Student: The target is a bacterial DUF1573 domain-containing protein, with this sequence: MKIKHCRELIITLISLTFFISCDYGTKKIAKSEISDKEYDFGEISISDSIVHSFFIKNSSTTPLKIYEVASSCGCTTTNFTKTNIGLNEHASIQVVFKPDRKGYIEKSIIVETNTDPPFNVFYLKGIVK

The starting design is a 77-residue minibinder: QPPESELEREVRETMEYLIERLAKALRRGGGKRRAIARLLSRLLRFRRYVRENPDIPAEVFYFGLQEFEEEINRLLD

This is the structural model for those sequences.
Amino acid sequence: MKIKHCRELIITLISLTFFISCDYGTKKIAKSEISDKEYDFGEISISDSIVHSFFIKNSSTTPLKIYEVASSCGCTTTNFTKTNIGLNEHASIQVVFKPDRKGYIEKSIIVETNTDPPFNVFYLKGIVK
Amino acid sequence: QPPESELEREVRETMEYLIERLAKALRRGGGKRRAIARLLSRLLRFRRYVRENPDIPAEVFYFGLQEFEEEINRLLD
Repeated sequence: MKIKHCRELIITLISLTFFISCDYGTKKIAKSEISDKEYDFGEISISDSIVHSFFIKNSSTTPLKIYEVASSCGCTTTNFTKTNIGLNEHASIQVVFKPDRKGYIEKSIIVETNTDPPFNVFYLKGIVK
Repeated sequence: QPPESELEREVRETMEYLIERLAKALRRGGGKRRAIARLLSRLLRFRRYVRENPDIPAEVFYFGLQEFEEEINRLLD
């Protein structure tokens, strides 16, 4: 049956308004659990680099997606899970930090997800000597 | 209340500009209407997050906005 007869009304029950309200393809909100939003790399040399991963757990049956990750400077690069993840699975955000100055460092990474709240900030901090 | 910094002002003004770009594109309609609406919804959520988190440095939000602008340019251009 053609789409115009998707009202082929296989739906002999009168629940059609709920279909319309659901609007196929609508986005749903997942729930997340985040154990650690900060990483202290301690003390490193200016010639070192840091590789660290942050994790977001999906605590819901709605697939969780990371839409984007942005960092506060070019000295920090990120790679993140591009696929939807299921219940109790983890998405990861890998951060590579290459120091460009000495002293106290605090770098921020903002992560957008289909969750509430939709944005979470992670911190990478330490001392470069 | 501390005054708004130059960067905070730039974030706010750029935010409103991008929202208006998407709203205008949505009013024109067309084949990308659903994608425009979704991106506008995400940007409005970002604006709310910025307002609710005054302690987060404006630089973080500025870089987040650059990602939104790139996405908008790809969608509309």

Where do they meet?

Tutor: Binder helices 2 and 3 lie against a site made mostly of strands. It includes the target's Y67 to S72, S108 to I110, E112, and P118 to V121. Every structure and every effect on binding here is a computer prediction, not a measurement. Each variant is made from, and compared with, the best design so far, the incumbent.

Student: What about F to L at position 63? In helix 3, F63 rests against the target's S72.

Tutor: Predicted binding is essentially unchanged, so the starting design stays. The model cannot place this variant reliably, which leaves the leucine's contacts unknown.

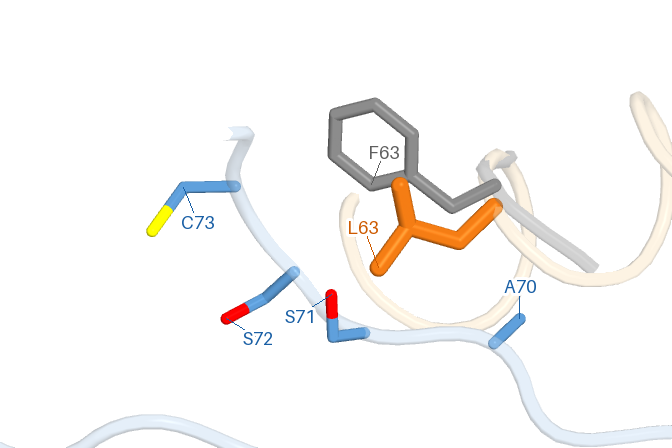
F to L at position 63, overlaid on the earlier pose near target S71 and S72, with the old side chain gray, the new one orange and target residues blue. In every panel, a dashed line is a polar contact in that particular model; some don't hold up in repeat predictions, and the text doesn't count them.

Student: And F to Y at position 63, adding a hydroxyl to the ring beside target S72?

Tutor: That comes out behind in the prediction and is dropped. Again the pose is uncertain, so contacts cannot explain the result.

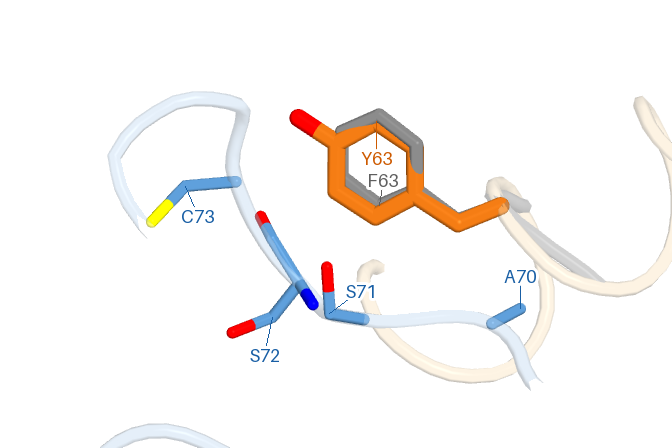
F to Y at position 63, overlaid on the earlier pose near target S71 and S72.

Student: In helix 2, F46 leans on the target's F119. What does F to L at position 46 do?

Tutor: It is predicted to be neutral, and F46 stays. The binder adopts a different pose, in which L46 has no consistent contact with the target. A similar outcome can therefore conceal a different arrangement.

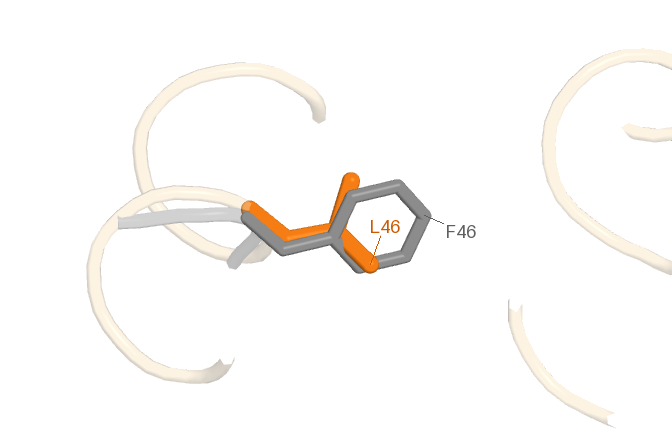
F to L at position 46, with the old binder overlaid on the new pose and no target residue near enough to draw.

Student: E67 in helix 3 touches target A70 and sits close to target E68. How does E to L at position 67 fare?

Tutor: Predicted binding is improved, and this becomes the incumbent. L67 keeps the contact with A70 without putting a negative charge beside E68. Relief of that repulsion is the likely reason, and a nonpolar side chain should also suit the alanine's methyl group.

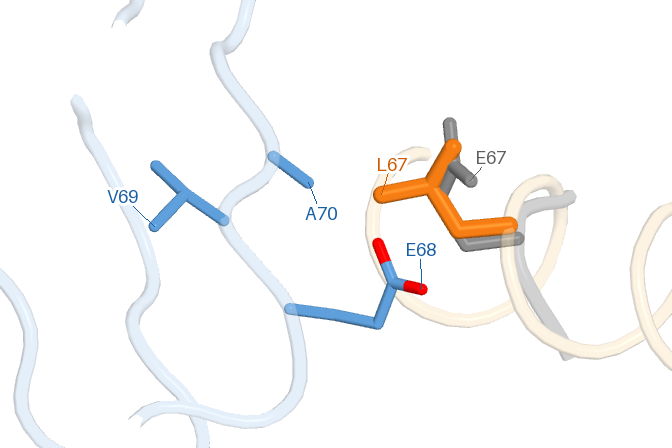
E to L at position 67, beside target E68, V69 and A70.

Student: What about G to M at position 64? That glycine in helix 3 only grazes the target's A70 and I110.

Tutor: The variant is far more likely to bind, by the model, and takes over as incumbent with L67 retained. M64 reaches target E68, A70, I110 and F119, although binder V60 loses its contact with target V121. The flexible methionine probably fills a largely hydrophobic space that glycine leaves empty. It also suits a helix better than glycine does.

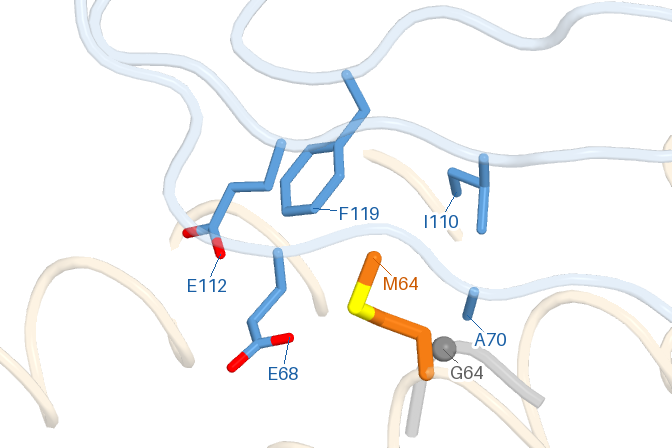
G to M at position 64, among target E68, A70, I110 and F119.

Student: Binder L67 now lies against both E68 and A70 of the target. What happens with L to Y at position 67?

Tutor: The calculation has no real preference, so leucine stays. Tyrosine touches the same two residues. Binder I56, E59 and V60 gain contacts with target V121, S72 and S71, respectively, and binder E71 is no longer close to target E68, but M64 loses target F119. These changes may offset one another.

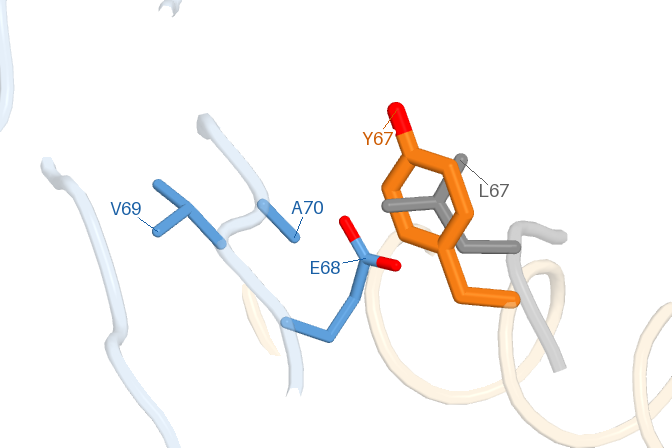
L to Y at position 67, beside target E68, V69 and A70.

Student: R42 in helix 2 rests on the target's Y67 and forms a salt bridge with its E112. What about R to N at position 42?

Tutor: Predicted binding is greatly reduced, and the mutation is discarded. The binder sits in another pose, with N42 hydrogen-bonded to the backbone of target F18. Asparagine is short and uncharged, so it presumably cannot replace the interactions that help hold helix 2 in place.

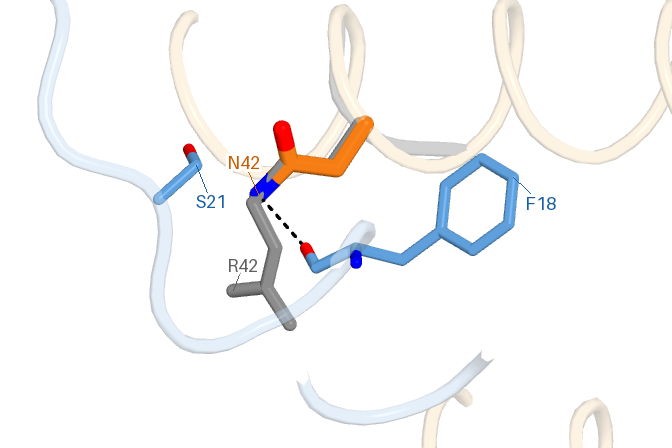
R to N at position 42, with the old binder overlaid on the new pose near target F18 and S21.

Student: And R to M at position 42, putting a long nonpolar chain where arginine meets target Y67 and E112?

Tutor: It is strongly disfavored by the calculation, so R42 stays. No dependable pose emerges. Taken together, the two replacements suggest that neither polarity nor length is enough, and that the positive charge facing E112 matters.

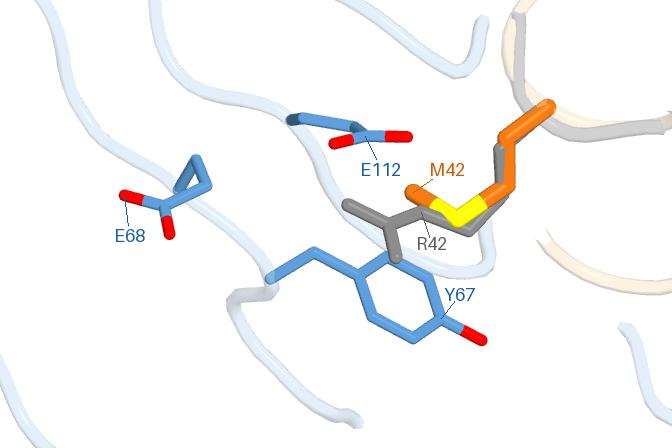
R to M at position 42, overlaid on the earlier pose near target Y67, E68 and E112.

Student: In the incumbent, F63 contacts the target's S71 and S72. What does F to A at position 63 do?

Tutor: It comes out ahead in the prediction, and A63 joins M64 and L67 in the incumbent. The alanine only brushes target A70 and S71, but binder V60 gains target S71 and I109, and binder I56 gains target V121. Removing the bulky ring may let its neighbors settle against the strands. Leucine's neutral result comes from the starting design, so it is not a direct comparison of size.

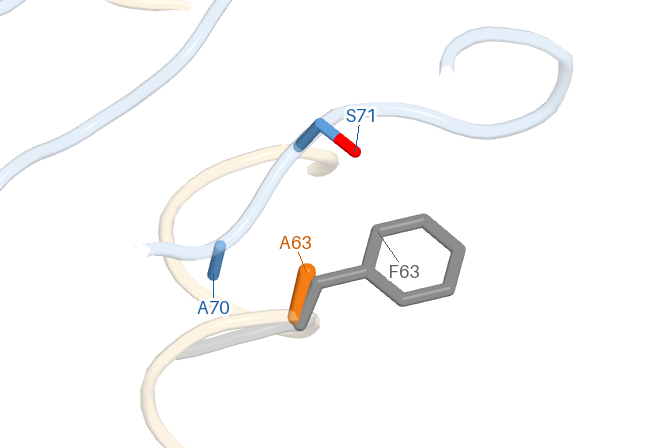
F to A at position 63, with the old binder overlaid on the new pose near target A70 and S71.

Student: L26 in helix 1 has no lasting contact with the target. What about L to V at position 26?

Tutor: Predicted binding is about the same, and leucine is kept. Valine finds no regular partner either, which probably explains the indifference.

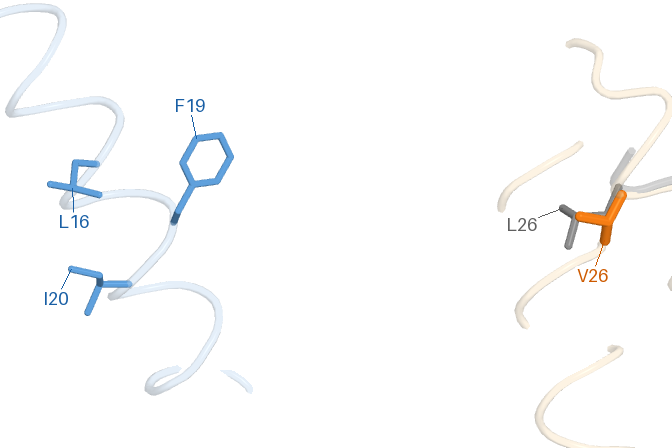
L to V at position 26, with target L16, F19 and I20.

Student: V60 in helix 3 nestles against target S71, S108, I109 and I110. How does V to H at position 60 fare?

Tutor: It is predicted to be highly deleterious, so valine stays. H60 touches target S72, S108 and I110, and hydrogen-bonds to S108. However, binder Y49 and I56 both lose target V121, and binder F61 loses target I110. The larger, more polar ring seems to disturb the surrounding hydrophobic packing, at a cost the hydrogen bond does not repay.

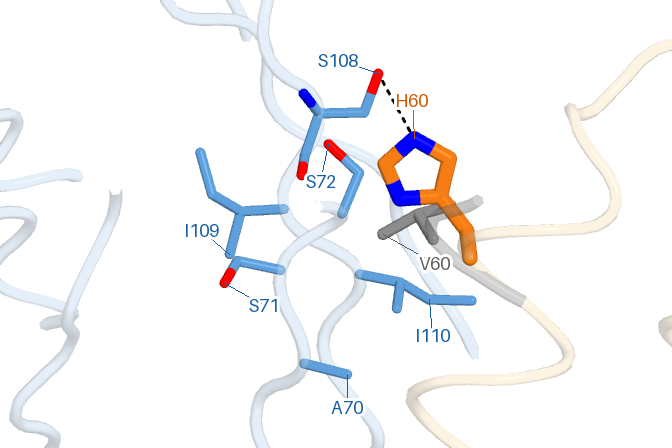
V to H at position 60, among target S71, S72, S108, I109 and I110.

Student: R38 in helix 2 just brushes the target's K27. What about reversing its charge, with R to E at position 38?

Tutor: That is neutral in the prediction and is not adopted. Glutamate could in principle pair with the lysine, but E38 makes no persistent contact with the target. The position is probably too peripheral to matter much.

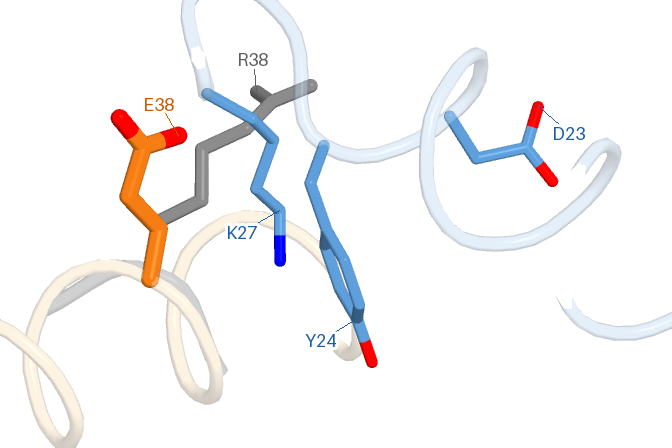
R to E at position 38, with target D23, Y24 and K27.

Student: E71 in helix 3 is near the target's E68, another negative charge. What does E to Q at position 71 do?

Tutor: It comes out about level with the incumbent in the prediction, so E71 remains. Q71 lies against E68 and hydrogen-bonds to it. That looks like better chemistry, and the contacts do not explain why it brings no gain.

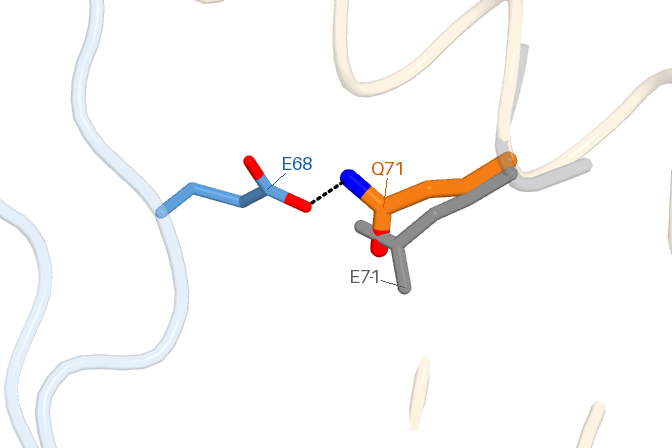
E to Q at position 71, beside target E68.

Student: And E to D at position 59? This helix 3 glutamate touches target S72.

Tutor: The variant is about as likely to bind, by the model, and the incumbent stands. D59 still reaches S72, so the extra length of glutamate appears unnecessary.

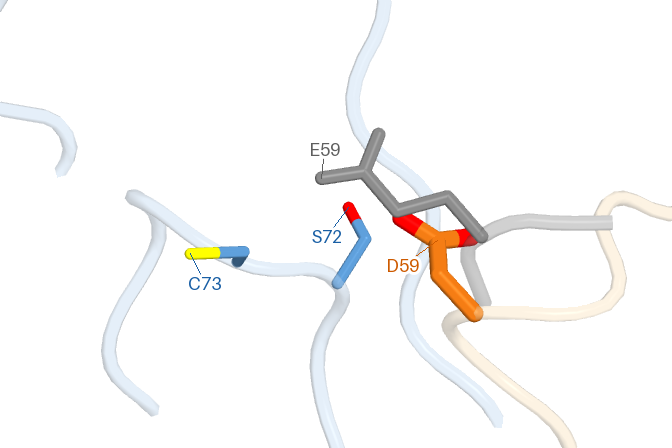
E to D at position 59, beside target S72 and C73.

Student: What about L to A at position 67, trimming the leucine that covers target E68 and A70?

Tutor: Predicted binding is effectively unchanged, and leucine stays. A67 keeps only the E68 contact, and the pose shifts. Binder Y49 loses target V121, while V60 loses target S71 and I109. Since alanine does about as well, the earlier gain here probably owes more to removing the charge than to leucine's packing.

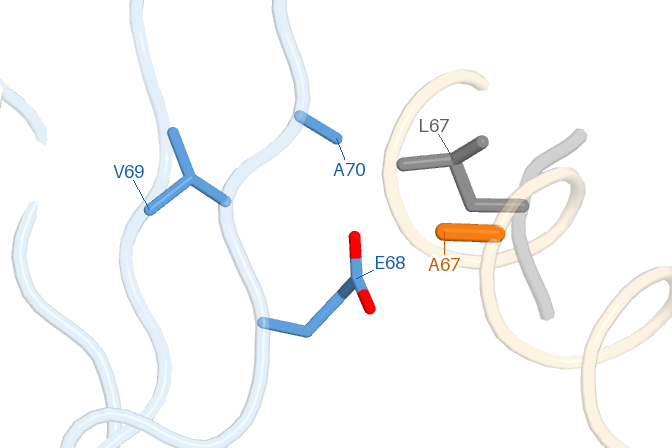
L to A at position 67, beside target E68, V69 and A70.

Student: And L to F at position 67, putting a ring where leucine meets those same two residues?

Tutor: The calculation favors neither, so the incumbent is retained. F67 contacts target E68 and A70, and binder E71 is no longer close to E68. This fits a position that accepts uncharged side chains of quite different sizes.

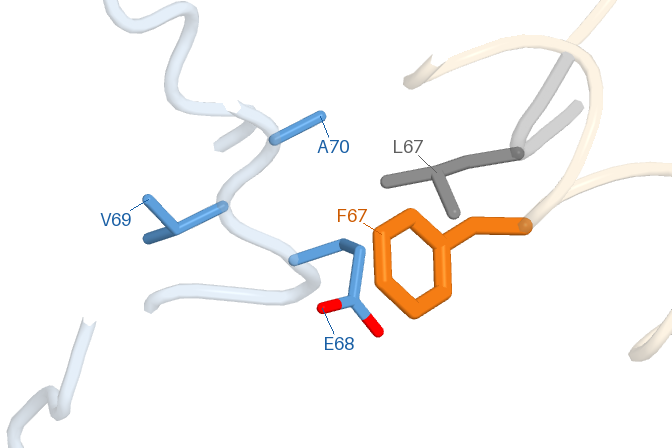
L to F at position 67, beside target E68, V69 and A70.

Student: S41 in helix 2 has no regular partner on the target. What happens with S to D at position 41?

Tutor: The mutation is predicted to be neutral and is not carried forward. D41 makes only glancing contact with target K27, apparently too little for the opposite charges to help.

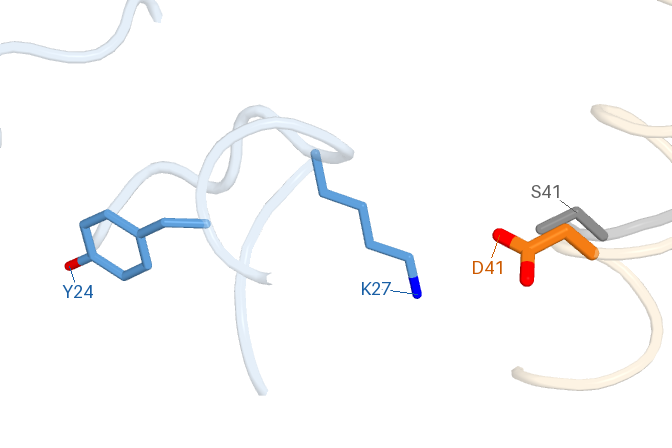
S to D at position 41, with target Y24 and K27.

Student: Binder F46 still rests on target F119. What does F to L at position 46 do in the present incumbent?

Tutor: Predicted binding is again unchanged, and phenylalanine stays. This time L46 keeps the contact with F119, though binder F68 loses its own. An aromatic ring does not seem essential at position 46.

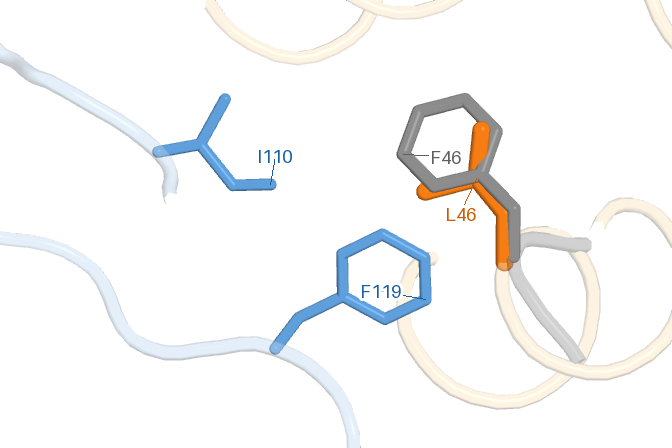
F to L at position 46, beside target I110 and F119.

Student: Y49 in helix 2 lies across the target's I110, F119 and V121. What about Y to K at position 49?

Tutor: That variant is much less likely to bind, by the model, and is rejected. There is no trustworthy pose to inspect. A plausible reason is that lysine removes a broad ring from a hydrophobic patch and brings a charge that is costly to bury.

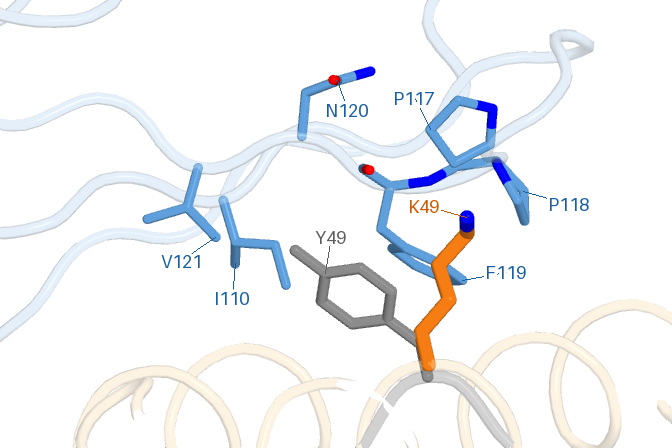
Y to K at position 49, overlaid on the earlier pose near target I110, F119 and V121.

Student: Which design is best overall?

Tutor: The one combining E to L at position 67, G to M at position 64 and F to A at position 63. It comes out far ahead of the start in the prediction, and its interface is modelled with confidence. Its sequence is: QPPESELEREVRETMEYLIERLAKALRRGGGKRRAIARLLSRLLRFRRYVRENPDIPAEVFYAMLQLFEEEINRLLD

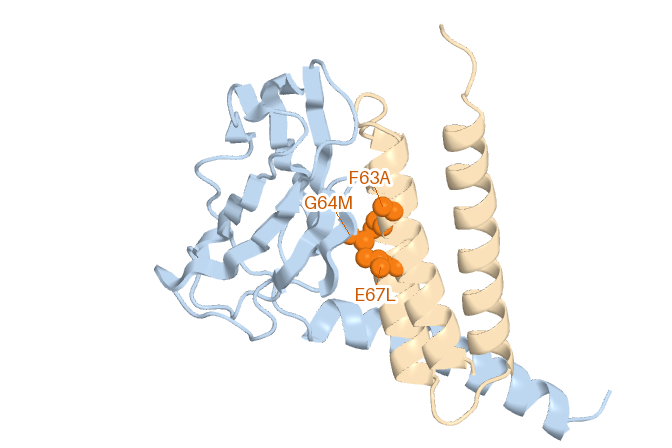
The final complex, with the target pale blue, the binder pale orange and the side chains that differ from the start as orange spheres.

Student: So what does this target want from a binder?

Tutor: The predictions favor nonpolar cover for the target's A70, I110, F119 and V121. On the binder, that means a long hydrophobic side chain such as methionine at 64, a compact one such as valine at 60, and a broad ring such as tyrosine at 49. Binder F46, I56, F61 and F68 surround these, and leucine also serves at 46. Beside this patch, the calculation strongly favors keeping R42 paired with target E112.

Position 63 does best small, and position 67 uncharged, with alanine, leucine, phenylalanine and tyrosine all comparable there. The mutations tried at 26, 38, 41, 59 and 71 make little predicted difference. By the model, the things to avoid are a negative charge at 67 next to target E68, an unfilled space at 64, tyrosine at 63, a bulky polar ring at 60, lysine at 49, and loss of the arginine at 42.